User: The target is a DUF4468 domain-containing protein from Flavobacteriales.

Target sequence: MKNYILIFSIILFNSCEKKVADNFPILSEFNQTKNQYRVDSTALENVSSEGGEIICYQNNSDKLVFDFFIYGETGKLNYTYFTDKTLKYQFVVKRNYEYDRPIIEKNVKIDSTINYINYKPNKILYDENSNEIKDIKKLNTTLSEIDSFFKNTLKNNVTINK

Starting binder: MKSLAEKVEDFFKEKLPDAKIKAYPFKNANGNDKILVRLQFKDEDGKFQPPEHFPLNADEDITPEDIFEQVIERLKKEQ

This is the structural model for those sequences.
């Protein structure tokens, strides 16, 4: 048990991301009301060498949140999609993490790239500090990537009920 | 007769009663059988933090204790 207390301290790194979330009302509202959602989850089959999970959140206001976790030998990703009931994207968080060595070794350094994508009223790509990235090619590439990921991963792994 | 995943969940609940645990069997992209362990710990305010995931091999002889030890070892390395 004593060794497990030290493990809890690693999780505090998310505090900076939570402050950035205040710049995105849909994300801030979800973080505050997450316990009010119905939660369904399942492992993802055949998606990577180390697997993954999808967690689906649904509330009474017809909001859906799809939280994807994919693991590989040299990295992981966490993509979070906020949609309406028709699966139209409202907001997306794209989190990619790259390991400098296999995660099972000591002193692994993890480089992260975090982007926020707002769909309404306009499609805007943001960096991890919520600053707009105005490069239209980067925006279009990112939009295509996250749309393809969502459709391919959900189609092959999850039946959405009700 | 409990599955490996159910035995793993029971073992983790005994060892880490304040954490949320979920365990899933799955096949990886190479078709190998594995187990995904998801853990969530509470912060100082009692709020559950985002999950951490531990994909592990699910060899025929692996025990819940072996899986627990591997997860703990990996958590220590992330410190």
């Amino acid at each position: 048990m004593k060794n497990y207390i030290l493990i809890f301290s690693i999780i505090l790194f998310n505090s900076c991301e939570k402050k950035v979330a205040d710049n995105f009302p849909i994300l801030s509202e979800f973080n505050q009301t997450k316990n009010q959602y119905r939660v369904d989850s399942t492992a993802l089959e055949n998606v990577s060498s180390e697997g993954g999970e999808i967690i689906c959140y649904q509330n009474n206001s017809d909001k859906l949140v799809f939280d994807f976790f994919i693991y590989g030998e040299t990295g992981k990703l966490n993509y979070t999609y906020f949609t309406d009931k028709t699966l139209k994207y409202q907001f997306v968080v794209k989190r990619n993490y790259e390991y400098d060595r296999p995660i099972i070794e000591k002193n692994v350094k993890i480089d992260s790239t975090i982007n926020y994508i707002n769909y309404k009223p306009n499609k805007i790509l943001y960096d991890e500090n919520s600053n707009e990235i105005k490069d239209i090619k980067k925006l279009n590439t990112t939009l295509s990537e996250i749309d393809s990921f969502f459709k391919n991963t959900l189609k092959n792994n999850v039946t959405i009920n009700k | 007769m409990k599955s490996l995943a159910e035995k793993v969940e029971d073992f983790f609940k005994e060892k880490l009663p304040d954490a949320k645990i979920k365990a899933y069997p799955f096949k990886n992209a190479n078709g190998n059988d594995k187990i995904l362990v998801r853990l969530q710990f509470k912060d100082e305010d009692g709020k559950f933090q985002p999950p951490e995931h531990f994909p592990l091999n699910a060899d025929e002889d692996i025990t819940p204790e072996d899986i627990f030890e591997q997860v703990i070892e990996r958590l220590k390395k992330e410190q």

Model: All structures and changes in binding described here come from computation, not measurement.

User: The first step changes binder phenylalanine 26 to leucine. What happens?

Model: The edit is expected to help. The starting binder has no reliable placement on the target, whereas Leu26, in its first strand, now rests against target Ala43 and Gly51. These small residues probably offer a shallow patch that suits leucine better than a rigid aromatic ring. This becomes the working design.

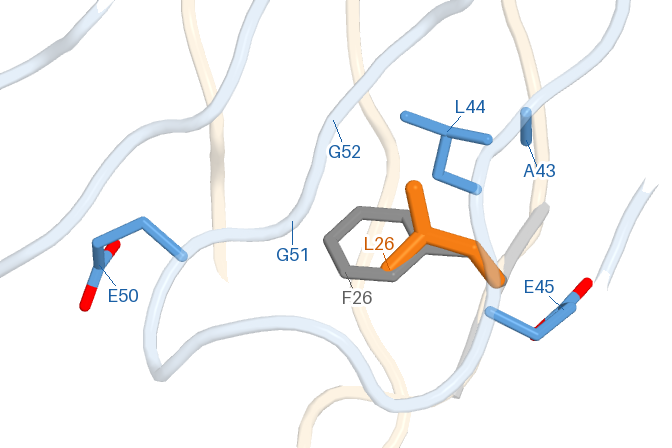
Phenylalanine 26 to leucine near target Ala43 and Gly51, with the old side chain gray, the new one orange and target residues blue. Dashes in these pictures mark polar contacts in a single prediction; the text counts only contacts that most of the models share.

User: What about tyrosine 24 to arginine, leucine 26 to glutamate, alanine 29 to isoleucine and proline 55 to leucine?

Model: That variant is far inferior by the score and is dropped. In the working design, binder Tyr24 hydrogen-bonds to target Ser41, Thr42 and Glu53, Ala29 pairs its backbone with target Ser48, and Pro55 lies against target Glu50 and Tyr71. The variant has no dependable pose. Putting a charge on the Ala43 patch may be costly, but no single edit can be blamed.

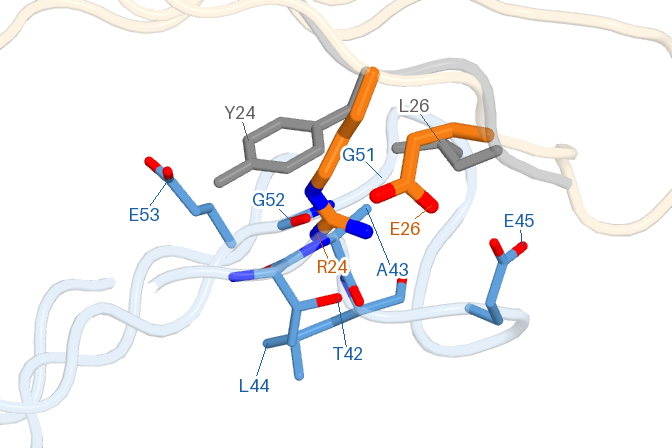
Tyrosine 24 to arginine and leucine 26 to glutamate, overlaid on the earlier pose near target Ala43, Gly51 and Glu53.

User: And asparagine 30 to tyrosine, asparagine 32 to glutamate, lysine 47 to asparagine and leucine 75 to threonine?

Model: Together they are superior by the score, and all are carried forward. None of the old residues has a lasting target contact. Now the pose shifts, the binder's loop residue Tyr30 leans on target Ser49, and Thr75, in its second helix, meets target Phe8. Glu32 and Asn47 hold no contact. The added packing may explain the gain, though the credit belongs to the group.

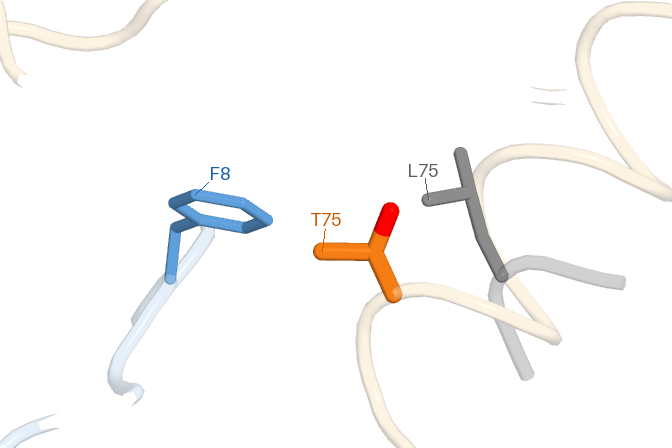
Leucine 75 to threonine beside target Phe8.

User: How about leucine 26 to lysine, asparagine 28 to threonine, histidine 53 to tryptophan and isoleucine 72 to tryptophan?

Model: These are expected to hurt badly. Besides Leu26, they replace binder Asn28, which hydrogen-bonds to the backbone of target Ser49, and His53, which bonds to target Glu53 and Tyr71. Binder Ile72 only grazes target Leu6. No convincing complex remains, perhaps because several fitted side chains change at once. The working design stays.

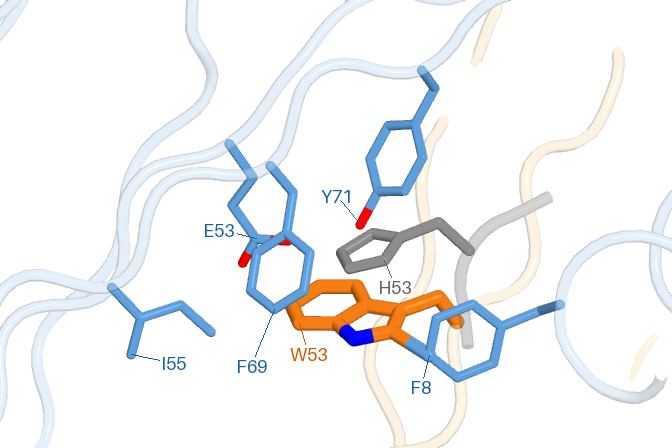
Histidine 53 to tryptophan near target Glu53, Phe69 and Tyr71.

User: What does histidine 53 to glutamine do alone?

Model: By the score it is far inferior, so histidine stays. In the binder's third strand, His53 both hydrogen-bonds to target Glu53 and Tyr71 and packs against target Phe69 and Tyr71. With glutamine the pose becomes uncertain. Glutamine can form hydrogen bonds too, which suggests the site needs the particular geometry of a compact, polar ring.

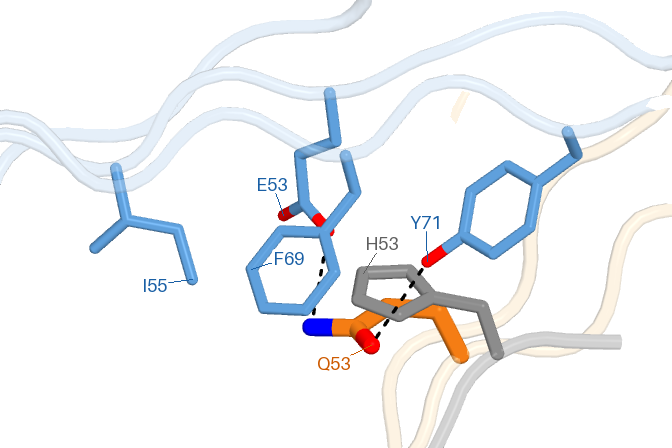
Histidine 53 to glutamine near target Glu53, Phe69 and Tyr71.

User: And lysine 27 to asparagine?

Model: This is expected to hurt a great deal and is set aside. Binder Lys27, in the first strand, hydrogen-bonds through its backbone to target Glu45 and Asn46, while the variant cannot be placed reliably. Asparagine has the same backbone groups, so those contacts do not explain the loss.

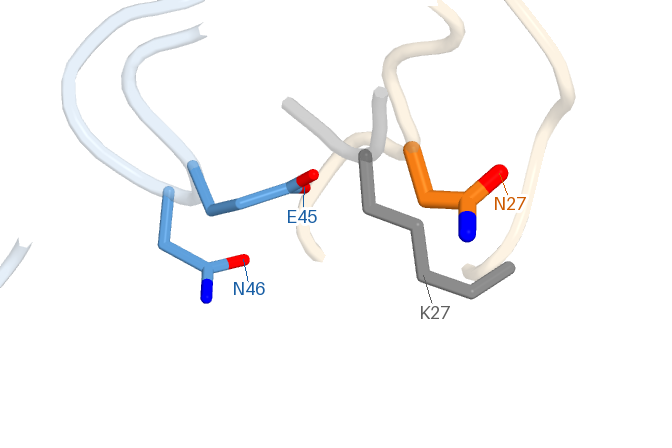
Lysine 27 to asparagine, overlaid on the earlier pose beside target Glu45 and Asn46.

User: What comes of alanine 29 to valine?

Model: The result is far inferior by the score, and alanine is retained. This binder loop residue sits against target Ser48, backbone bonded to backbone, and with valine no clear pose emerges. Like the isoleucine tried earlier, valine branches right beside the main chain, which may crowd such a close approach.

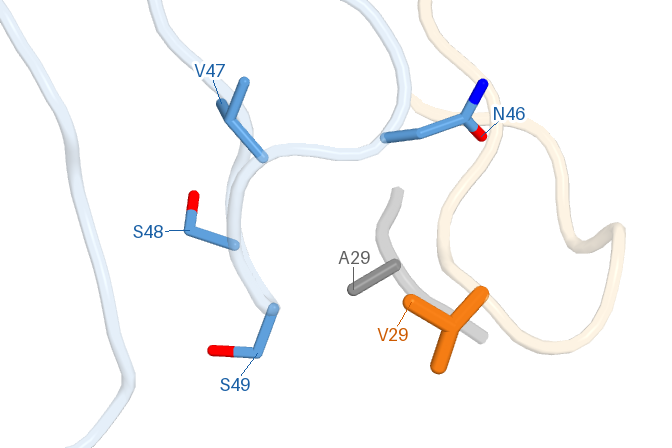
Alanine 29 to valine, overlaid on the earlier pose near target Ser48 and Ser49.

User: Suppose we change leucine 36 to alanine, histidine 53 to phenylalanine and arginine 74 to asparagine?

Model: The combination is expected to hurt heavily and is discarded. Binder Leu36, in the second strand, covers target Gly52, and Arg74 just brushes target Ile104. The variant lacks a trustworthy placement. Alanine has less reach than leucine, and phenylalanine cannot make histidine's hydrogen bonds, so either could contribute.

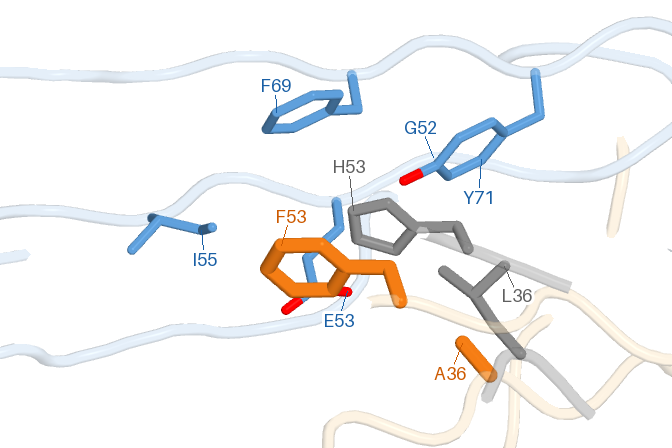
Histidine 53 to phenylalanine and leucine 36 to alanine near target Gly52, Glu53 and Tyr71.

User: What about asparagine 28 to leucine, phenylalanine 41 to tyrosine, glutamine 49 to threonine and glutamate 52 to glutamine?

Model: The score puts this variant far below the working design, which stands. Binder Phe41 packs against target Leu6 and Phe8, Gln49 skims target Asn14, and Glu52 has no stable contact. After the edits, the pose is unresolved. Leucine cannot reproduce Asn28's side-chain bond to target Ser49, and tyrosine brings a hydroxyl to a greasy contact, but neither effect is isolated.

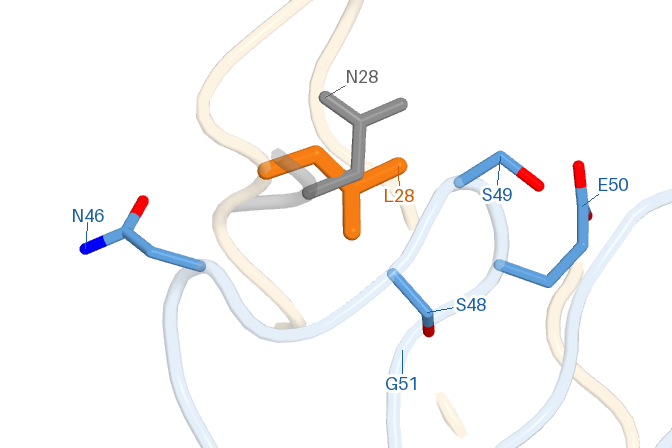
Asparagine 28 to leucine, overlaid on the earlier pose near target Ser48, Ser49 and Glu50.

User: And glutamine 40 to asparagine, glutamine 49 to leucine and lysine 77 to arginine?

Model: These are expected to help, and they join the working design. Where binder Lys77 had no persistent contact, Arg77 reaches from the second helix to hydrogen-bond with the backbone of target Ile104 and pack against Ile104 and Lys106. Arginine's broad, donor-rich tip suits an exposed backbone carbonyl. Binder Asn40 and Leu49 hold no contacts, while Arg38 trades packing on target Ile55 for a hydrogen bond to target Ser41. Arg77 is a plausible contributor, though it is not tested alone.

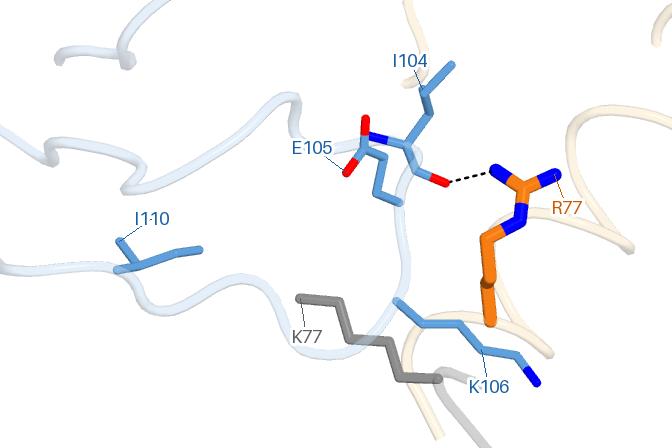
Lysine 77 to arginine near target Ile104, Glu105 and Lys106.

User: How do leucine 16 to glycine, leucine 26 to tyrosine, tyrosine 30 to tryptophan and leucine 49 to tyrosine fare?

Model: They are far inferior by the score and are not adopted. Binder Leu16 and Leu49 have no regular target contacts, but Leu26 and Tyr30 do, and the variant finds no settled pose. An aromatic ring at 26 recalls the starting phenylalanine and may fit poorly over target Ala43 and Gly51, although the other edits could also matter.

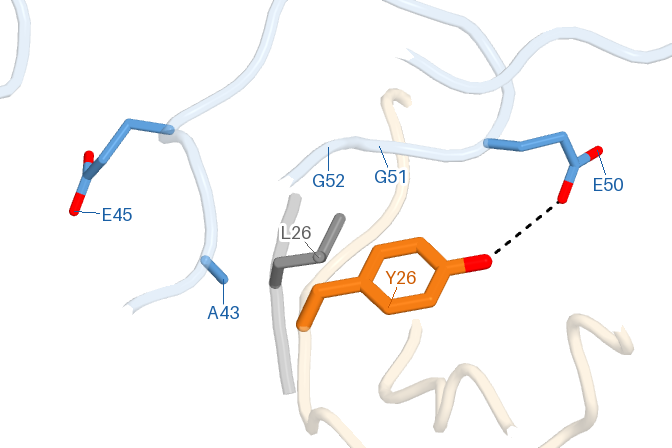
Leucine 26 to tyrosine near target Ala43 and Gly51.

User: What about serine 3 to threonine?

Model: The two designs are about level by the score, so serine stays. Neither residue engages the target from this binder loop. Elsewhere, binder Pro50 picks up target Phe13 and Ile72 picks up target Phe8, with no clear predicted benefit.

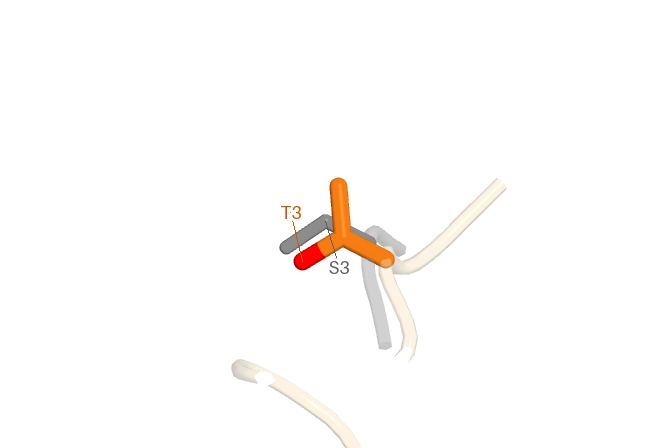
Serine 3 to threonine, with no target residue near enough to draw.

User: And glutamate 78 to methionine?

Model: It is expected to hurt severely, so glutamate is kept. Neither side chain, at the end of the binder's second helix, stays in touch with the target, and the contacts leave this result unexplained.

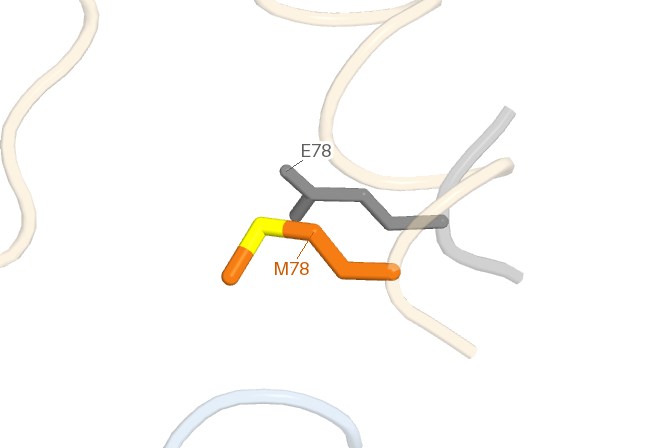
Glutamate 78 to methionine, with no target residue near enough to draw.

User: What happens with tyrosine 24 to phenylalanine, lysine 27 to leucine, arginine 38 to glutamine and proline 50 to leucine?

Model: This set is far inferior by the score and is left behind. Binder Tyr24 and Arg38 both engage target Ser41 and Glu53, with Arg38 forming a salt bridge to the glutamate, while Pro50 only grazes target Asn14. No credible pose survives. Removing the hydroxyl and the positive charge probably undermines that polar network, but the edits at 27 and 50 may share the blame.

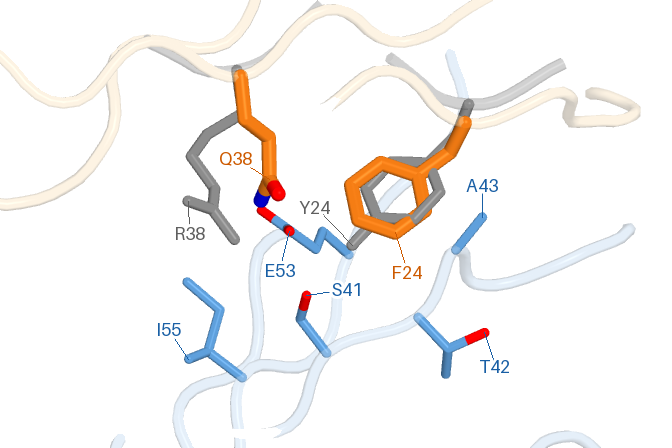
Tyrosine 24 to phenylalanine and arginine 38 to glutamine, overlaid on the earlier pose near target Ser41 and Glu53.

User: And leucine 36 to serine?

Model: A large loss: the edit is expected to hurt, and leucine remains. Binder Leu36 lies over target Gly52, whereas the serine variant has no assured placement. Glycine offers no side chain, so the binder probably must supply the nonpolar bulk, which both serine and the earlier alanine lack.

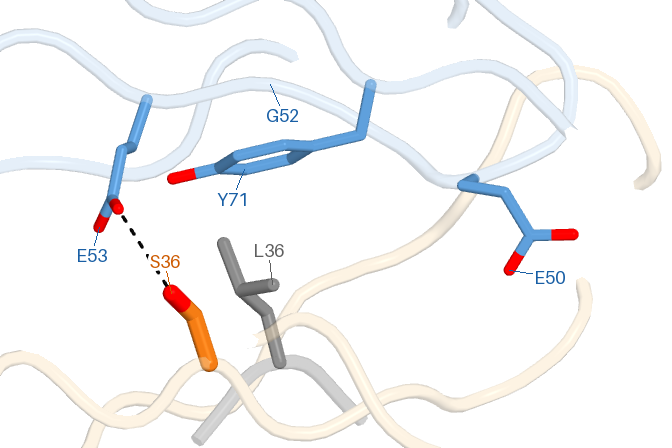
Leucine 36 to serine near target Glu50, Gly52 and Glu53.

User: Which design is best overall, and what does this target want?

Model: The best is the working design from step ten, far superior to the start by the score and with a confidently predicted interface.

Final binder: MKSLAEKVEDFFKEKLPDAKIKAYPLKNAYGEDKILVRLNFKDEDGNFLPPEHFPLNADEDITPEDIFEQVIERTKREQ

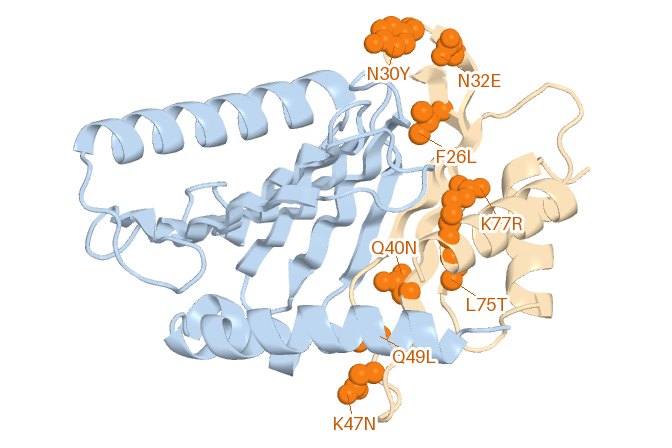
The whole final complex, with the target pale blue, the binder pale orange and side chains that differ from the start as orange spheres.

The predictions favor leucines at binder positions 26 and 36, covering target Ala43, Gly51 and Gly52. Along the target's loop from Glu45 to Ser49, they favor Lys27 and a small Ala29 for backbone pairing, flanked by the contacts of Asn28 and Tyr30. Around target Glu53, they favor hydrogen-bonding partners: binder Tyr24, positively charged Arg38 and the polar ring of His53.

Binder Lys34 adds a modelled salt bridge to target Glu50, Phe41 and Thr75 pack on target Leu6, and Arg77 reaches target Ile104, though their individual worth is untested.

Single edits argue against phenylalanine at binder position 26, asparagine at 27, valine at 29, serine at 36, glutamine at 53 and, for unclear reasons, methionine at 78. More tentatively, the grouped edits suggest avoiding a charge at 26 or the loss of hydrogen-bonding groups facing target Glu53.